A lysine sits at the very end of one helix in this target, where the chain turns into a loop. Its long side chain offers a binder both a greasy stem to lean on and a charged tip to hydrogen-bond with. The target is BamD, an outer membrane protein assembly factor, here from an unclassified Elusimicrobiota bacterium and possibly only one domain of the protein.

Target sequence: MTKYFLIVLALYGGCYYLWPHFSLYKGLALTKSRSGARWVPPMEYYIGVVYYQKEDYPRAQEAFTQLLAASPTGYYVPRALIYLSDAADRTRDWDVAKAAAARYVEEFPDGKEIELMRKRLEMLKYHHP

Starting design, a three-helix minibinder of 63 residues: MLSEEEQREAVELAARIREEYLAGGGRSRDIEDEFRFARERIRGLSKEVRSYVYTVLFIAFLQ

Backbone model:
């Protein structure tokens, strides 16, 4: 009970003081302006993930596109391509969805999601040539 | 827009989700896994409430 109460207070206090000033989109703009910093790739990735979970697929697509442009090689690239392809598909941006899937298949043939991405690319090419 | 009461309820729900996630062996550094755990618990709520819960969990992740 005490731990639960303290957790609730910390989250409530954080949300109360941070929420009026909190903006994922301002965070995304900051990462763009500071693209050389080492904290930027993980922050851009997680901002994109949060937008994806919120079902804001256009903003998720924007975040992952920004990440891939600023950090074309790196730890987050294969995961970002998976999210970008899906988010772009959901925003009906078929060219971006196909390009992201194709890039994953080409660059990460041994990736964990390779079969998913091959199937996605095939379906996108068939339905949106 | 969520009312102030809805926001309070979402924060309390997010706190319970995080507590249960960690108690069940979830890792605090794996926000994507926590989001998957959260999805099943908020599935019946409105998009606006679900969106707010994810934002609260992200704020907690940053702290």
């Amino acid at each position: 009970m005490t731990k639960y109460f303290l957790i609730v207070l910390a989250l409530y206090g954080g949300c109360y003081y941070l929420w009026p000033h909190f903006s994922l989109y301002k965070g995304l703009a900051l990462t763009k302006s500071r693209s050389g910093a080492r904290w930027v790739p993980p922050m851009e990735y997680y901002i994109g993930v949060v937008y994806y979970q919120k079902e804001d697929y256009p903003r998720a697509q924007e975040a992952f596109t920004q990440l891939l442009a600023a950090s074309p090689t790196g730890y987050y690239v294969p995961r970002a391509l998976i999210y970008l392809s899906d988010a772009a598909d959901r925003t009906r941006d078929w060219d971006v969805a196909k390009a992201a899937a194709a890039r994953y298949v080409e660059e990460f043939p041994d990736g964990k999601e390779i079969e998913l991405m091959r199937k996605r690319l095939e379906m996108l090419k068939y339905h949106h040539p | 827009m969520l009312s102030e009461e809805e926001q309070r309820e979402a924060v309390e729900l997010a706190a319970r989700i995080r507590e249960e996630y960690l108690a069940g062996g979830g890792r605090s550094r794996d926000i994507e896994d926590e989001f998957r755990f959260a999805r099943e618990r908020i599935r019946g709520l409105s998009k606006e409430v679900r969106s707010y819960v994810y934002t609260v969990l992200f704020i907690a992740f940053l702290q």

All structures and outcomes here came from computer prediction, not measurement, and real binding may differ.

The lysine is the target's Lys54, held at the start by Ser51 and Thr55 in the binder's third helix. The binder's second helix lay along the target's Tyr45, Tyr46 and Val49, while its first rested on a separate stretch around the target's Leu11 and Tyr12.

## Mutant 1: V11I + S51D + F58W

The binder's Val11 touched the target's Leu11, Tyr12 and Cys15, Ser51 hydrogen-bonded to target Lys54, and Phe58 lay against target Leu24 and Val50. Predicted binding was far weaker, with no reliable docking. Tryptophan may have been too bulky for that hydrophobic spot, though any of the changes could be responsible.

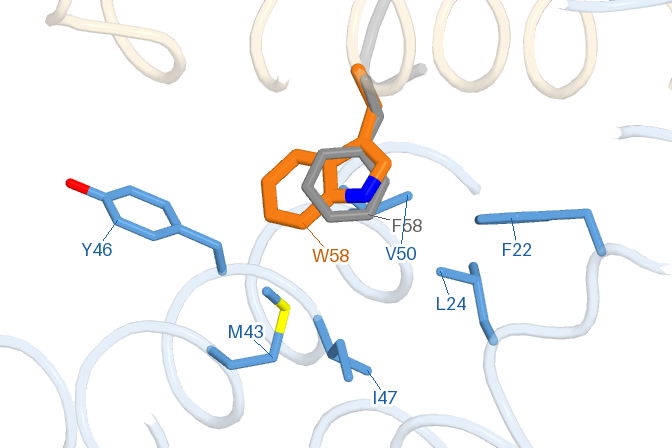
F58W near the target's Leu24, Tyr46 and Val50, with the old side chain in gray, the new one in orange and target residues in blue. In every panel, a dashed line is a polar contact in that particular model; the description keeps to bonds found in a majority of the models.

## Mutant 2: E9R

Glu9, in the binder's first helix, had no lasting contact with the target. Reversing its charge left predicted binding about the same. The binder shifted, but the arginine found no partner either, and the starting design stayed.

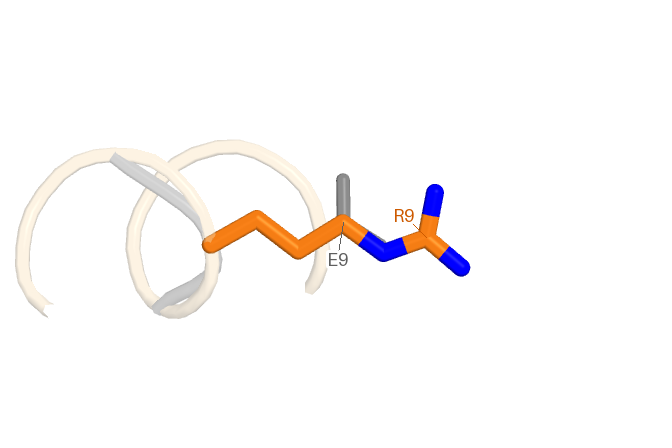
E9R, with no target residue near enough to draw.

## Mutant 3: F35M

Phe35, in the binder's second helix, rested on the target's Val49, Val50 and Gln53. The mutant came out behind in the prediction and had no trustworthy placement. Methionine is hydrophobic too, but a flexible chain probably covers this surface less well than a broad, rigid ring.

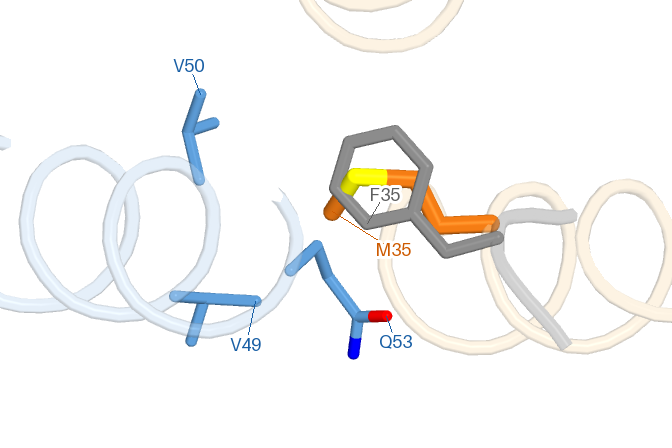
F35M beside the target's Val49, Val50 and Gln53.

## Mutant 4: A15I + I31Y + E32N + F61L

The binder's Ala15 touched target Val8, Ile31 touched target Tyr46, and Phe61 had no steady partner. Glu32 hydrogen-bonded to the target's Tyr45 and Tyr83 and formed a salt bridge with its Arg79. The predicted loss was large, and the docking became uncertain. Neutral asparagine cannot make that salt bridge, which is one plausible cause.

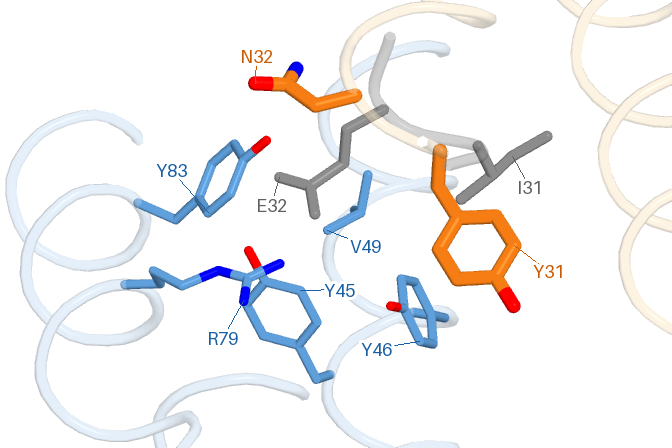
E32N and I31Y near the target's Tyr45, Tyr46, Arg79 and Tyr83.

## Mutant 5: A60F

Ala60, late in the binder's third helix, only grazed the target's Leu11. Predicted binding was stronger, making this the best design so far. The binder shifted and the new ring met target Tyr16, presumably burying surface that a methyl group could not reach.

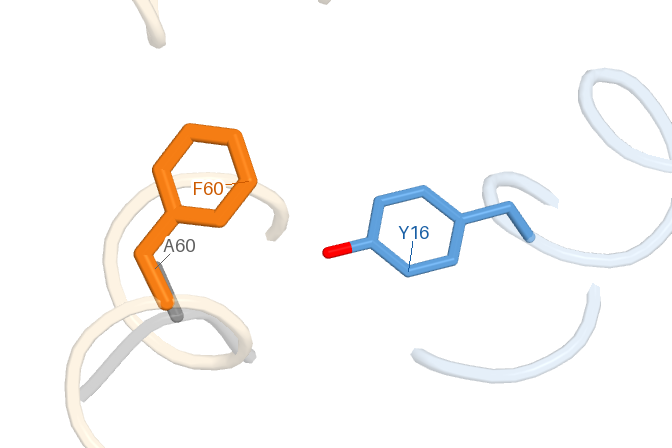
A60F beside the target's Tyr16.

## Mutant 6: E4P + E32D + Y54V

The binder's Glu4 was off the interface, and its Tyr54 leaned on target Gln53. Glu32 now engaged the target's Tyr45, Val49 and Arg79. The modelled interface improved, and all three changes were kept.

In an adjusted pose, Asp32 held on to target Tyr45 and Arg79 and restored the hydrogen bond to target Tyr83, while Ile31 took over the contact with target Val49. Val54 touched both Gln53 and Lys54 of the target, and Pro4 stayed clear. The shorter side chains may have let the helices seat better, but their contributions cannot be separated.

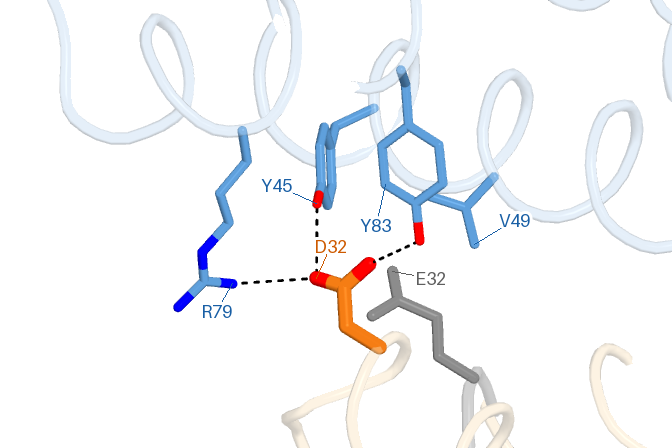
E32D among the target's Tyr45, Val49, Arg79 and Tyr83.

## Mutant 7: R27N + S28P + F60A

Arg27 and Ser28, in a binder loop, had no steady target contact, and by now neither did Phe60. The mutant fell far behind in the prediction. The new residues touched nothing consistently, but the binder moved, parting Ile31 from target Val49 and Phe58 from target Leu24. The loop or the missing ring may have affected the seating indirectly.

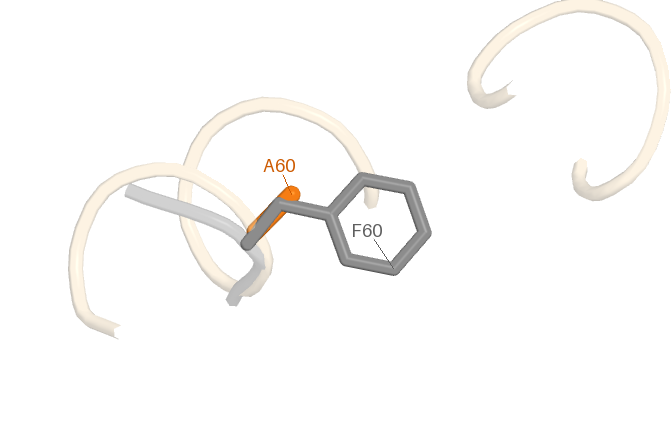
F60A, with no target residue within drawing range.

## Mutant 8: R18H + E19R + D33E + E34L

None of these positions in the binder's first and second helices was in regular contact with the target. The result was a predicted gain, and this became the best design so far. The replacements made no steady contacts either, so the interface does not explain the improvement.

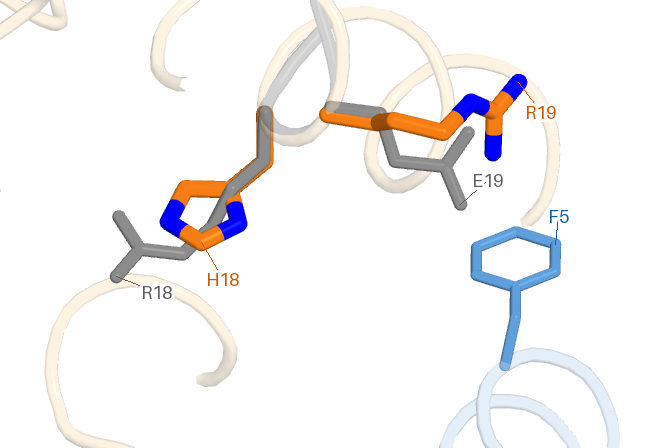
E19R and R18H near the target's Phe5.

## Mutant 9: A15W + R29Q + S51E + F61V

The binder's Ala15 was now clear of the target, Arg29 brushed target Tyr46, and Phe61 rested on that same tyrosine. Ser51 held target Lys54 through hydrogen bonds, including one involving the backbone. The modelled interface deteriorated sharply, leaving no dependable pose. Glutamate complements lysine in charge but may be too long for such a close fit, and valine offers less surface than the ring it replaced.

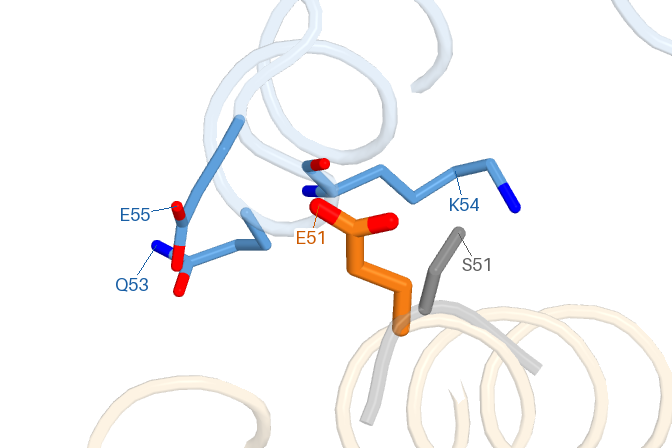
S51E near the target's Gln53, Lys54 and Glu55.

## Mutant 10: D32A + S51N + T55A + F61Y

The binder's Asp32 linked the target's Tyr45, Tyr83 and Arg79. Ser51 and Thr55 hydrogen-bonded to target Lys54, and Phe61 touched target Tyr46. Together the changes were predicted to diminish binding greatly, and no convincing complex emerged. The alanines removed polar groups from both hydrogen-bonding sites, a likely cost.

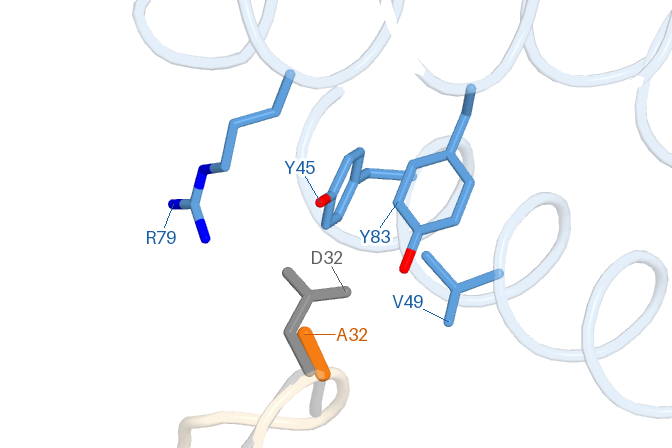
D32A near the target's Tyr45, Arg79 and Tyr83.

## Mutant 11: S51T + V56A + F60Y + F61Y

The binder's Ser51 held target Lys54 and Phe61 met target Tyr46, while Val56 and Phe60 had no steady partners. Predicted binding was much weaker, and the placement was unreliable. Even threonine's extra methyl might crowd the lysine, or a hydroxyl might suit position 61 poorly.

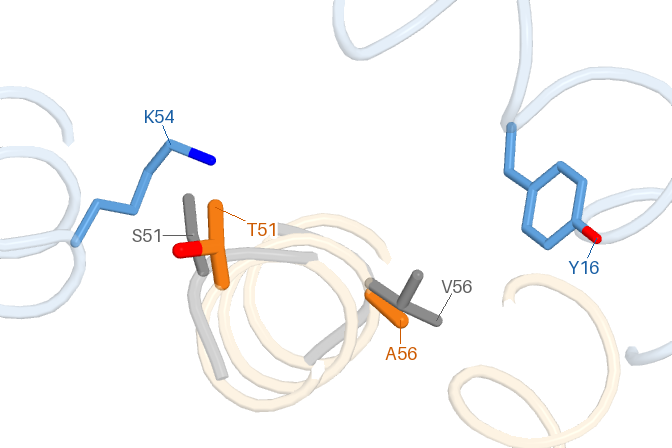
S51T and V56A with the target's Lys54 and Tyr16.

## Mutant 12: F58L

The binder's Phe58 spanned the target's Leu24, Tyr46 and Val50. This single change brought a large predicted loss. Leucine reached only Val50, the binder shifted, and Ser51 lost its backbone hydrogen bond to target Lys54. New contacts, including binder Asp30 with target Arg79 and binder Leu62 with target Met43, did not compensate. The ring's size and shape probably help set the whole pose.

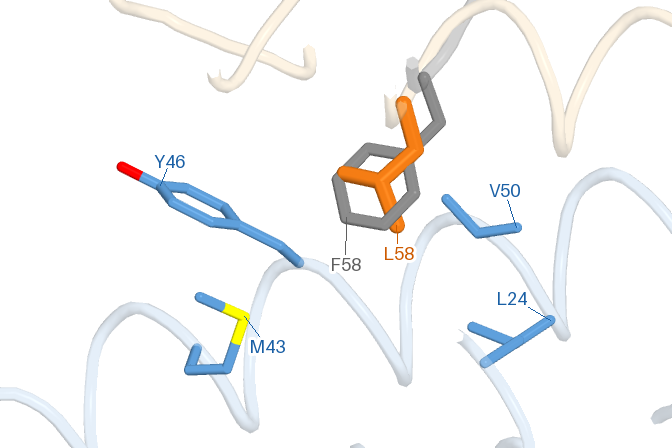
F58L among the target's Leu24, Met43, Tyr46 and Val50.

## Mutant 13: E9R

The binder's Glu9, still without a target partner, was changed again in the updated design. Predicted binding held about level, and the change was not kept. Arginine again stayed off the target, suggesting that charge matters little here.

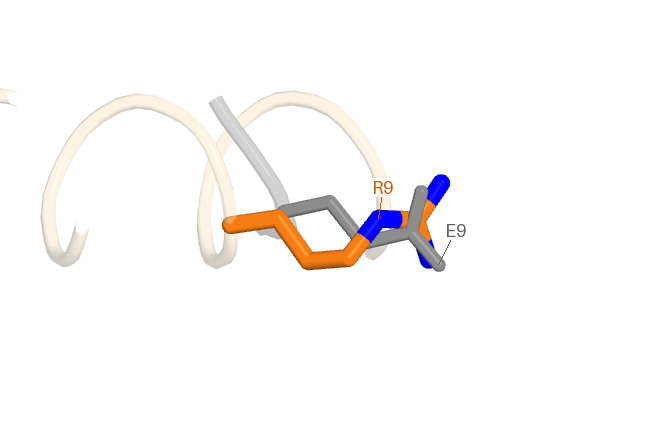
E9R, with no target residue close enough to show.

## Mutant 14: I31V + R50N + Y52G + V56F

The binder's Ile31 nestled against the target's Tyr45, Tyr46 and Val49, and Arg50 formed a salt bridge with target Glu55. Tyr52 skimmed target Pro20, while Val56 had no steady contact. The mutant came out far behind in the prediction, without a credible docking. Lost packing, the lost charge and a helix-loosening glycine could each have contributed.

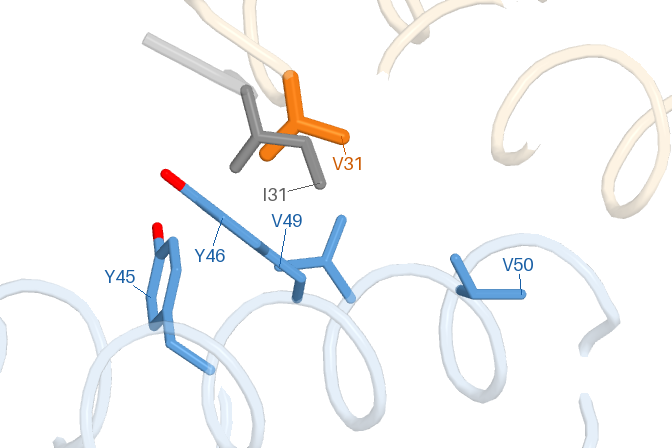
I31V beside the target's Tyr45, Tyr46 and Val49.

## Mutant 15: A15F + Y52L + I59Y + Q63W

Of these binder residues, only Tyr52 reached the target, lightly touching its Pro20. The modelled interface deteriorated. In a shifted pose Tyr59 met target Pro20, and the other new side chains found no lasting partners. The added aromatic bulk bought little contact, though that does not fully explain the loss.

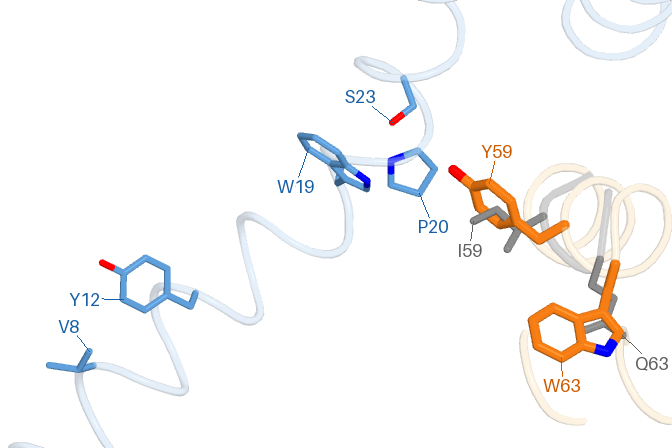
I59Y and Q63W near the target's Tyr12, Trp19 and Pro20.

## Mutant 16: K47R + F58N + F60L + Q63T

The binder's Lys47 lay against target Glu55, and Phe58 covered the target's Leu24, Tyr46 and Val50. Phe60 and Gln63 had no regular contacts. Predicted binding dropped steeply, and no pose could be trusted. Small, polar asparagine at 58 is a natural suspect, given how leucine alone fared there.

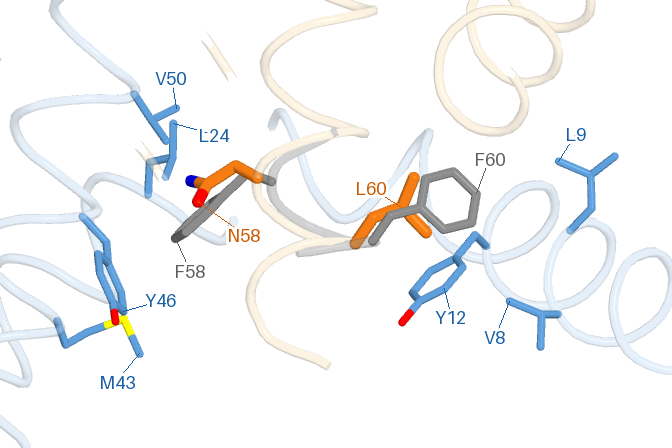
F58N and F60L near the target's Tyr12, Leu24, Tyr46 and Val50.

## Mutant 17: Q7I + I31R + V56M + F61V

The binder's Gln7 touched target Tyr16, and Val56 had no steady partner. Ile31 and Phe61 both met target Tyr46, with Ile31 also reaching target Tyr45 and Val49. A large predicted loss followed, with the docking unresolved. Putting a charge on this greasy patch while removing a ring from it may have undone the packing.

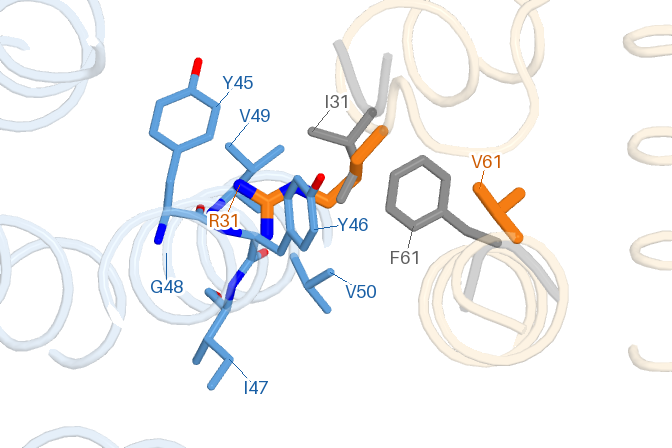
I31R and F61V near the target's Tyr45, Tyr46 and Val49.

## Mutant 18: M1F + I31V + R50K + Y52V

The binder's Met1 was off the interface, Ile31 sat on the target's Tyr45, Tyr46 and Val49, Arg50 paired with target Glu55, and Tyr52 grazed target Pro20. The set was predicted to diminish binding severely, and the binder had no reliable placement. Valine and lysine preserve the chemistry at 31 and 50, so exact shape may matter, although the other changes cloud that inference.

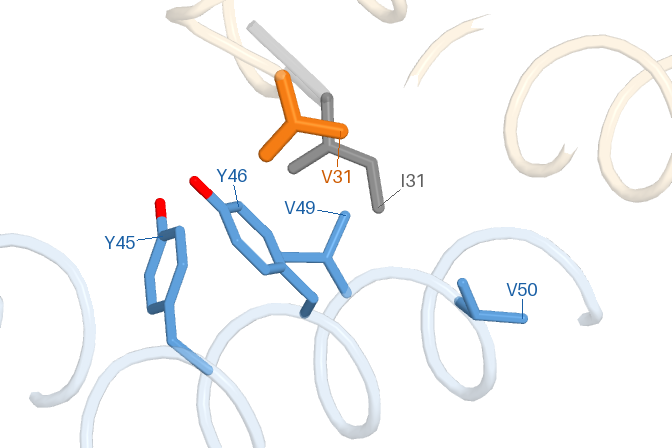
I31V with the target's Tyr45, Tyr46, Val49 and Val50.

## Mutant 19: R8A + S28P + R43A + Q63L

The binder's Arg8, Ser28, Arg43 and Gln63 all lacked steady target contacts at this stage. The mutant came out ahead in the prediction, and its changes were kept. The binder shifted, with Ala8 brushing target Tyr12 and Leu63 brushing target Leu11. Nonpolar side chains may suit that greasy stretch, but such faint contacts hardly account for the gain. Pro28, also present in mutant 7, was evidently tolerable here.

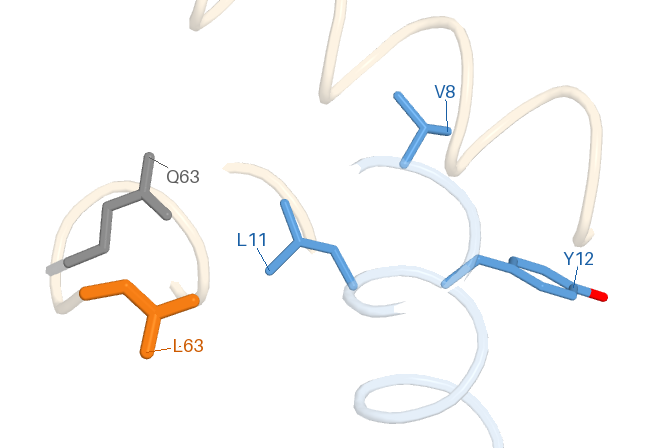
Q63L near the target's Val8, Leu11 and Tyr12.

## What this target wants

Mutant 19 was the best design overall, with a confidently modelled interface and far stronger predicted binding than the start. It combined the changes from mutants 5, 6, 8 and 19.

Final design: MLSPEEQAEAVELAARIHREYLAGGGRPRDIDELFRFARERIAGLSKEVRSYVVTVLFIFFLL

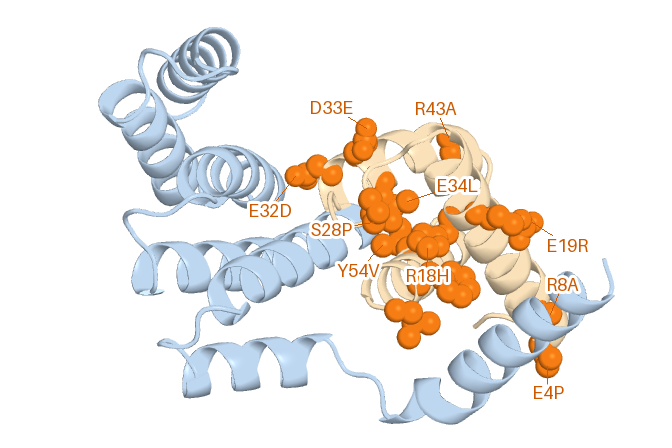
The final complex, with the target in pale blue, the binder in pale orange and side chains that differ from the start as orange spheres.

The predictions favor a hydrophobic center built on phenylalanines. The binder's Phe58 covered the target's Leu24, Tyr46 and Val50, and Phe35 covered its Val49, Val50 and Gln53. Leucine at 58 and methionine at 35 each weakened predicted binding on their own. Binder Ile31 and Phe61 completed the packing around target Tyr46. At the edge, phenylalanine beat alanine at binder position 60 and ended up against target Leu11, while Tyr52 settled on target Trp19.

Around that center, the predictions favor closely fitted polar groups: an acid at binder position 32 for the target's Tyr45, Tyr83 and Arg79, and an arginine at 50 for its Glu55. The target's Lys54 was best served by the binder's small Ser51 and Thr55, with compact Val54 alongside.

The changes to avoid are those that remove the central rings, neutralize the acid or enlarge Ser51. Even conservative swaps at binder positions 31, 50, 51 and 61 appeared only in large predicted losses, though always alongside other changes, so those preferences are less certain than the ones at 35 and 58.